Our starting design is a nanobody, modelled against a SLAP domain-containing protein from Bacillaceae.

The target sequence is: MQQLQFEASWQKSLSAKDRDLIETIFNETRYSGDFPVVFSSIREAINYKKDLLITVLVHNFSSSPLTFENIRLVYLNGQDVLADYTFTLPALIIPPYTSMPWTLIFPEGSYTAATSPLKGRLEIHD

The nanobody sequence is: QVQLQESGGGLVQAGGSLRLSCAASGTTLSSNDVGWYRQAPGKERELVAGILVLIYKEYADSVKGRFTISRDNAKNTVYLQMNSLKPEDTAVYYCAVAVTGRWRRPDDYDYWGQGTQVTVSS

Residues are numbered sequentially along each chain, not by an antibody scheme. Every structure and outcome here is a computational estimate, and none has been measured.

CDR2 supplies much of the interface. The binder's V53 lies along target strand residues R43 to A45, while its L54 and I55 reach a helical patch including target W10, L14 and I22. Binder L52 and Y56 flank target L53, and binder E58 meets target N47 and Y48. From CDR3, W103 and P106 rest against target I46.

We begin with V to F at position 53, which is predicted to weaken binding sharply. The valine fits against target R43, E44, A45 and L53, with a backbone hydrogen bond to T55. With phenylalanine the binder cannot be placed reliably, which suggests too little room for a ring.

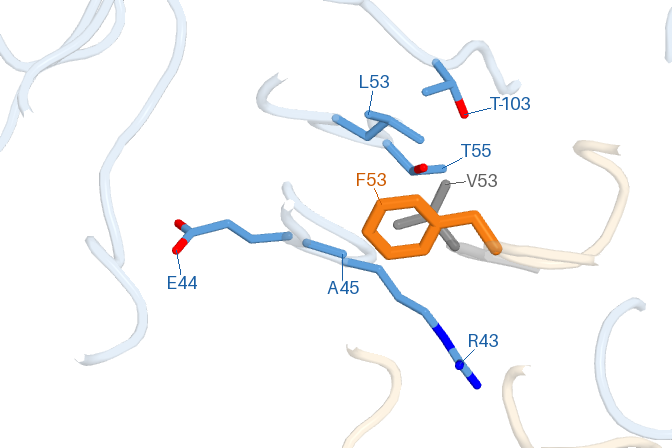
V to F at position 53 near target R43, A45 and L53, with the old side chain gray, the new one orange and target residues blue. The close-ups each come from a single predicted structure, whose polar contacts are dashed; a bond that most other predictions lack is treated as absent in the text.

Next, L to Y at position 52 is predicted to be beneficial. Both side chains touch target N47 and L53, though the ring may cover them better. Binder Y37 now meets target Y48, L54 reaches target W10, and E58 adds a hydrogen bond to target N47, while Y59 loses its backbone bond to Y48. This becomes the best design so far.

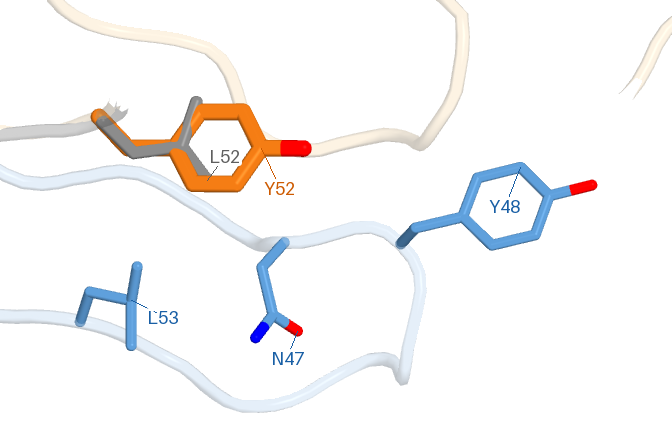
L to Y at position 52, with target N47, Y48 and L53.

Swapping Y to F at position 52 is predicted to be strongly deleterious. The tyrosine lies against target N47 and L53, but without its hydroxyl no dependable pose emerges. The contacts do not explain this, especially as leucine manages without a hydroxyl. We keep tyrosine.

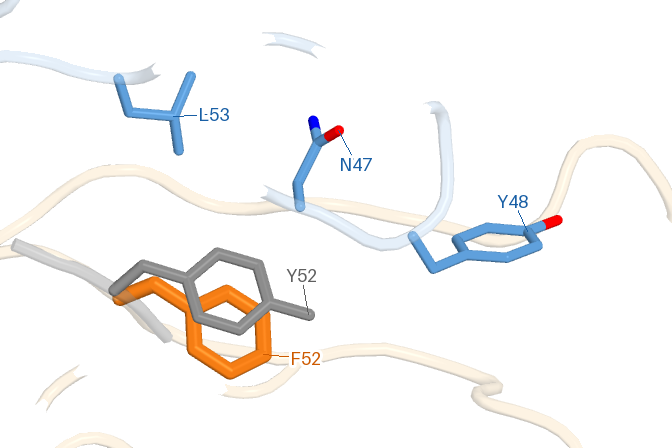
Y to F at position 52, with target N47, Y48 and L53.

L to F at position 54 is predicted to weaken binding. The leucine sits in a largely hydrophobic pocket lined by target W10, L14, D18, I22, R43 and T55. The ring also reaches target L21 and I42, but binder V53 loses touch with target E44, A45 and L53. Its bulk may be displacing that neighbour.

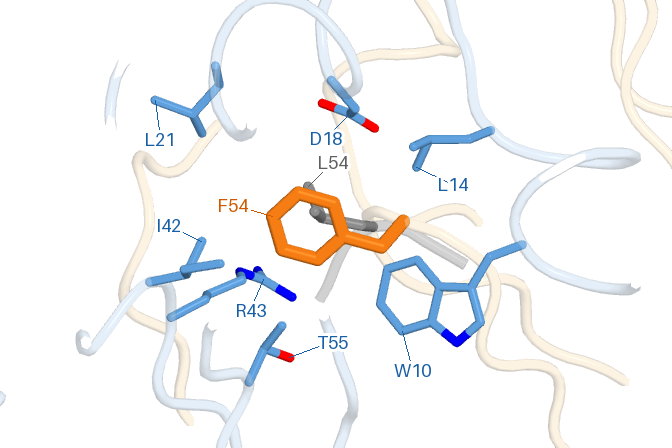
L to F at position 54, with target W10, L21, I42 and R43.

R to K at position 102, in CDR3, is predicted to be neutral. The arginine only grazes target P117 and the lysine finds no lasting partner, so little is at stake in this pose. Arginine stays.

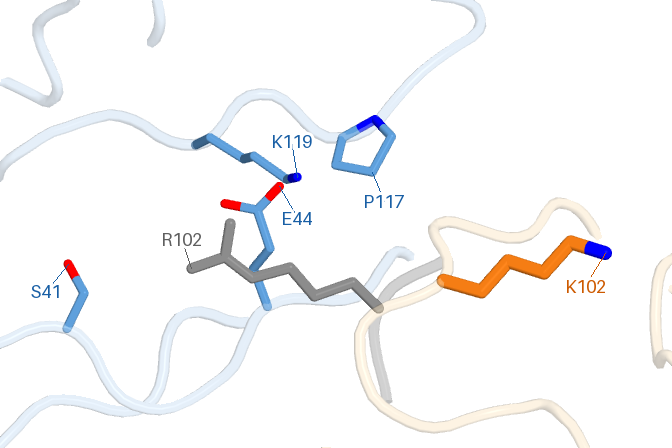
R to K at position 102, with target E44 and P117.

The next design combines S to R at position 30, I to L at 55 and R to Y at 104, and is predicted to weaken binding greatly. Beforehand, binder S30 skims the target around K17, I55 nestles against target W10, S13 and L14, and R104 touches target I46 and A114 and bonds to the S116 backbone. The variant has no trustworthy pose, so we cannot single out a swap.

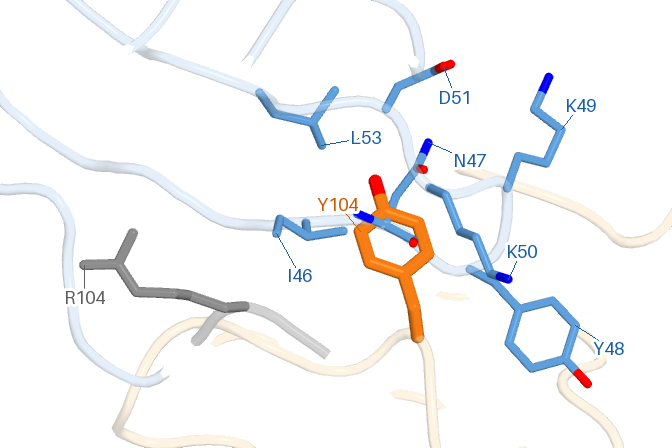
R to Y at position 104, laid onto the earlier pose, with target I46, N47 and Y48.

Together, L to I at position 54, P to L at 106 and D to N at 107 are predicted to be deleterious. Binder position 106 still touches target Y48, and 107 loses only a marginal contact there. The isoleucine gives up target L14, I22 and T55, and binder I55 also loses L14. Branching near the backbone may fill the pocket poorly, though that swap is not isolated.

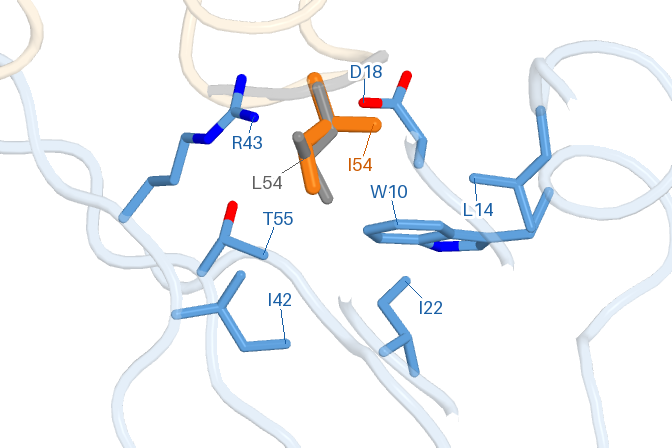
L to I at position 54, with target W10, L14, I22 and T55.

Now take S to G at position 31, L to M at 54 and W to M at 103, a combination predicted to strengthen binding. The glycine keeps the backbone bond to target R43. Binder M54 lets go of target T55 but reaches L21 and I42, plausibly because a flexible chain can thread into the pocket. Binder M103 trades tryptophan's contact with target I46 for a backbone bond to it and a contact with A45. All three carry forward in the best design so far, with the credit undivided.

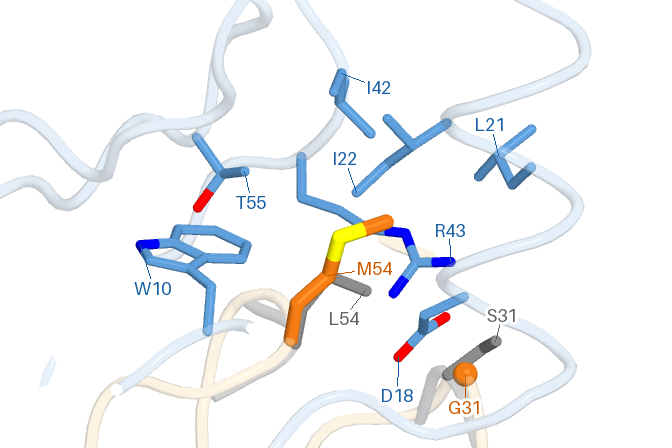
L to M at position 54 and S to G at 31, with target L21, I42 and R43.

Pairing M to R at position 54 with E to L at 58 is predicted to be highly deleterious. The model no longer settles on a pose. Arginine would bring charge into the methionine's greasy pocket, and leucine cannot make the glutamate's hydrogen bonds to target N47 and the backbone of Y48 and K49. Either could be responsible.

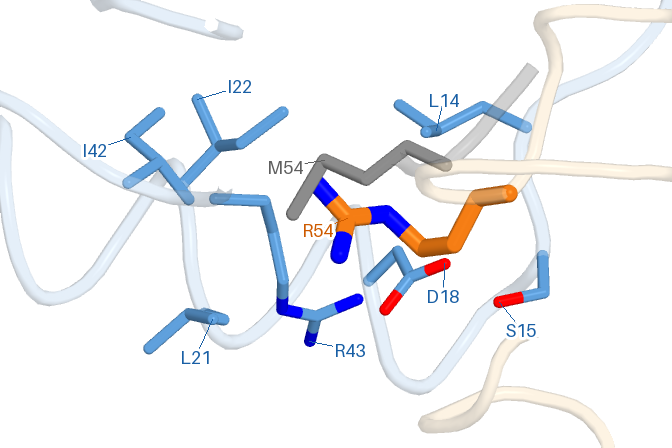
M to R at position 54, laid onto the earlier pose, with target L14, L21 and I22.

G to N at position 31, Y to Q at 56 and P to V at 106 are jointly predicted to weaken binding severely. Before the swaps, binder G31 bonds to target R43, Y56 covers target L53, T103 and I105, and P106 lies along target I46 to Y48. Afterwards the placement is uncertain. Losing an aromatic ring over hydrophobic residues is one possible cause.

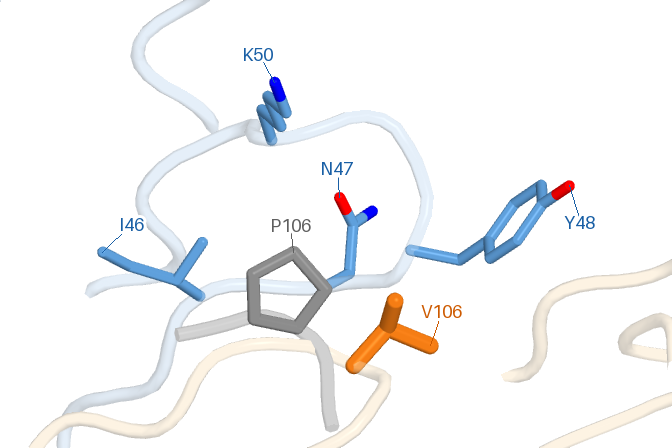
P to V at position 106, with target I46, N47 and Y48.

G to S at position 31, with V to T at 99, is predicted to be beneficial. The restored serine keeps the bond to target R43 and touches K17, although binder T28 loses its bond to K17. Position 99 has no stable target contact either way. Binder R102, however, gains bonds to the backbone of target I46 and T112, so CDR3 may be settling differently. Both swaps join the best design so far.

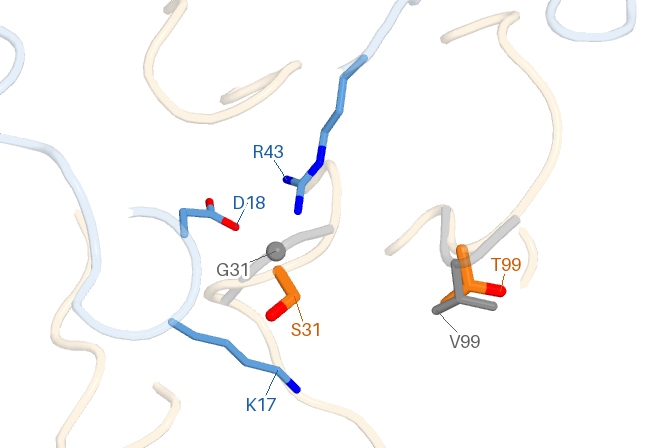
G to S at position 31 and V to T at 99, with target K17, D18 and R43.

M to F at position 54 is predicted to be deleterious. The ring keeps the methionine's partners and adds target T55, and binder D33 gains a salt bridge to target R43. Yet binder S30 and S31 lose their backbone bonds to target S15 and R43. Again, filling the pocket with a ring seems to disturb the surroundings.

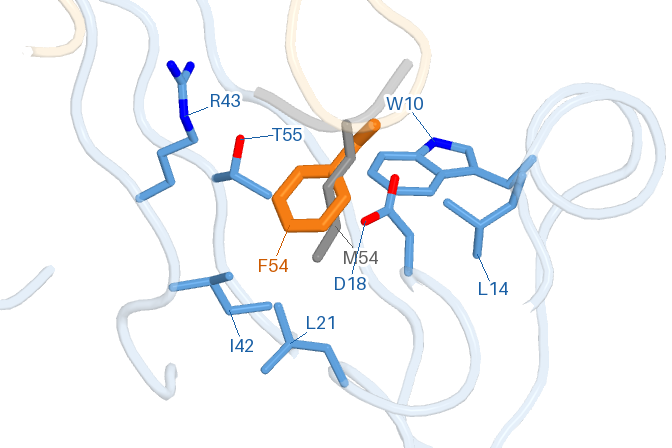
M to F at position 54, with target W10, L21, R43 and T55.

Combining Y to M at position 52, M to V at 54 and R to K at 102 is predicted to weaken binding substantially. Binder M52 still touches target N47 and L53, but the short valine loses target L14, L21, I22 and I42. By now the binder's arginine has a salt bridge to target E44 and bonds to the backbone of I46, T112, A114 and T115, none of which lysine keeps. A swap that was neutral earlier may therefore matter here, though its share is unknown.

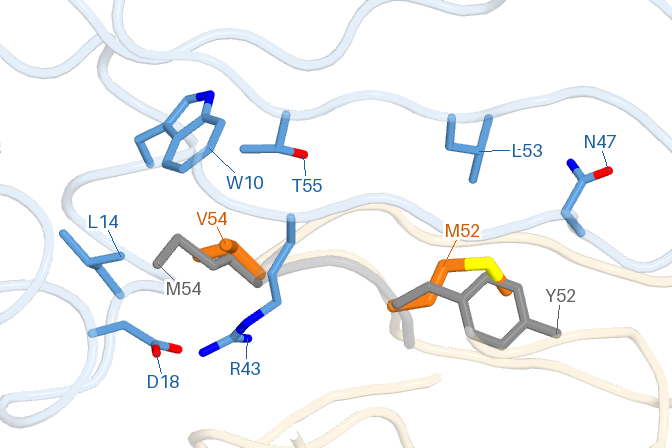
M to V at position 54 and Y to M at 52, with target W10, L14, N47 and L53.

For S to K at position 30, M to A at 54 and Y to S at 56, the predicted effect is strongly deleterious. No credible pose remains. Binder S30 had a backbone bond to target S15, while the two smaller side chains would probably leave the pocket underfilled and target L53 and I105 exposed.

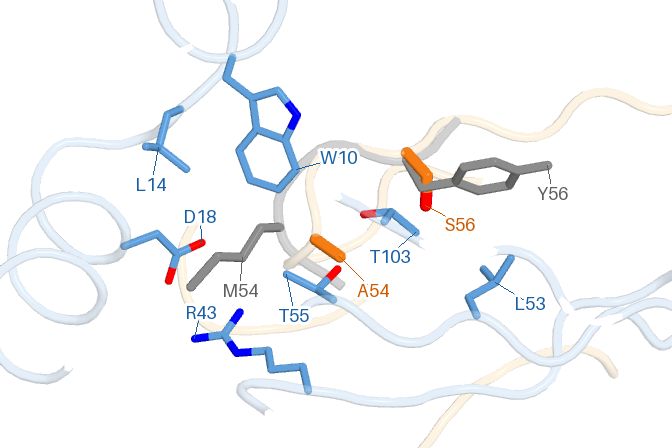
M to A at position 54 and Y to S at 56, laid onto the earlier pose, with target W10, L53 and T103.

V to N at position 53, M to F at 54 and M to V at 103 are together predicted to weaken binding markedly. The asparagine hydrogen-bonds to target T55 and the L53 backbone but abandons E44 and A45. The phenylalanine gains target T55 and loses I22, and the valine exchanges target T115 for E44. Binder R102 also loses its backbone bond to target I46. The new polar contacts apparently cannot make up for the lost fit.

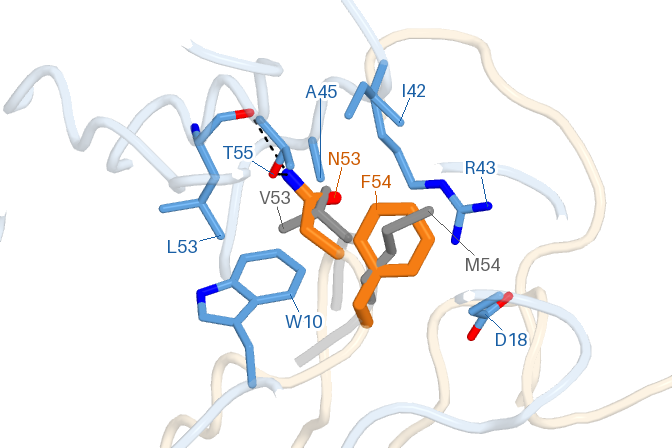
M to F at position 54 and V to N at 53, with target W10, R43, A45 and T55.

The best design overall carries L to Y at position 52, L to M at 54, V to T at 99 and W to M at 103. Its interface is modelled with confidence, and it is predicted to bind much better than the start.

Its sequence is: QVQLQESGGGLVQAGGSLRLSCAASGTTLSSNDVGWYRQAPGKERELVAGIYVMIYKEYADSVKGRFTISRDNAKNTVYLQMNSLKPEDTAVYYCAVATTGRMRRPDDYDYWGQGTQVTVSS

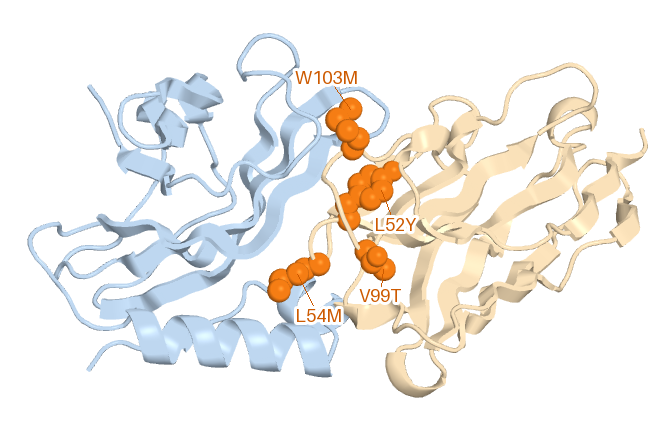
The final complex, with the target pale blue, the binder pale orange and side chains that differ from the start as orange spheres.

So what does this target want? The predictions favor a closely fitted binder CDR2: tyrosine at 52, compact valine at 53, and flexible methionine at 54, in the pocket by target W10, L21 and I42. They also support keeping the binder's hydrophobic I55 and Y56, E58 for hydrogen bonds around target Y48, and S31 beside target R43, with CDR3's R102 and M103 along target I46. The evidence for M54 and these other positions comes largely from grouped swaps and modelled contacts.

The clearest thing to avoid is phenylalanine at binder position 52, 53 or 54. Short, beta-branched or charged residues at 54, and small or polar replacements for Y56, also look unfavorable, though they appear only in combinations. In these predictions, an added contact is worth little if the neighbours lose theirs.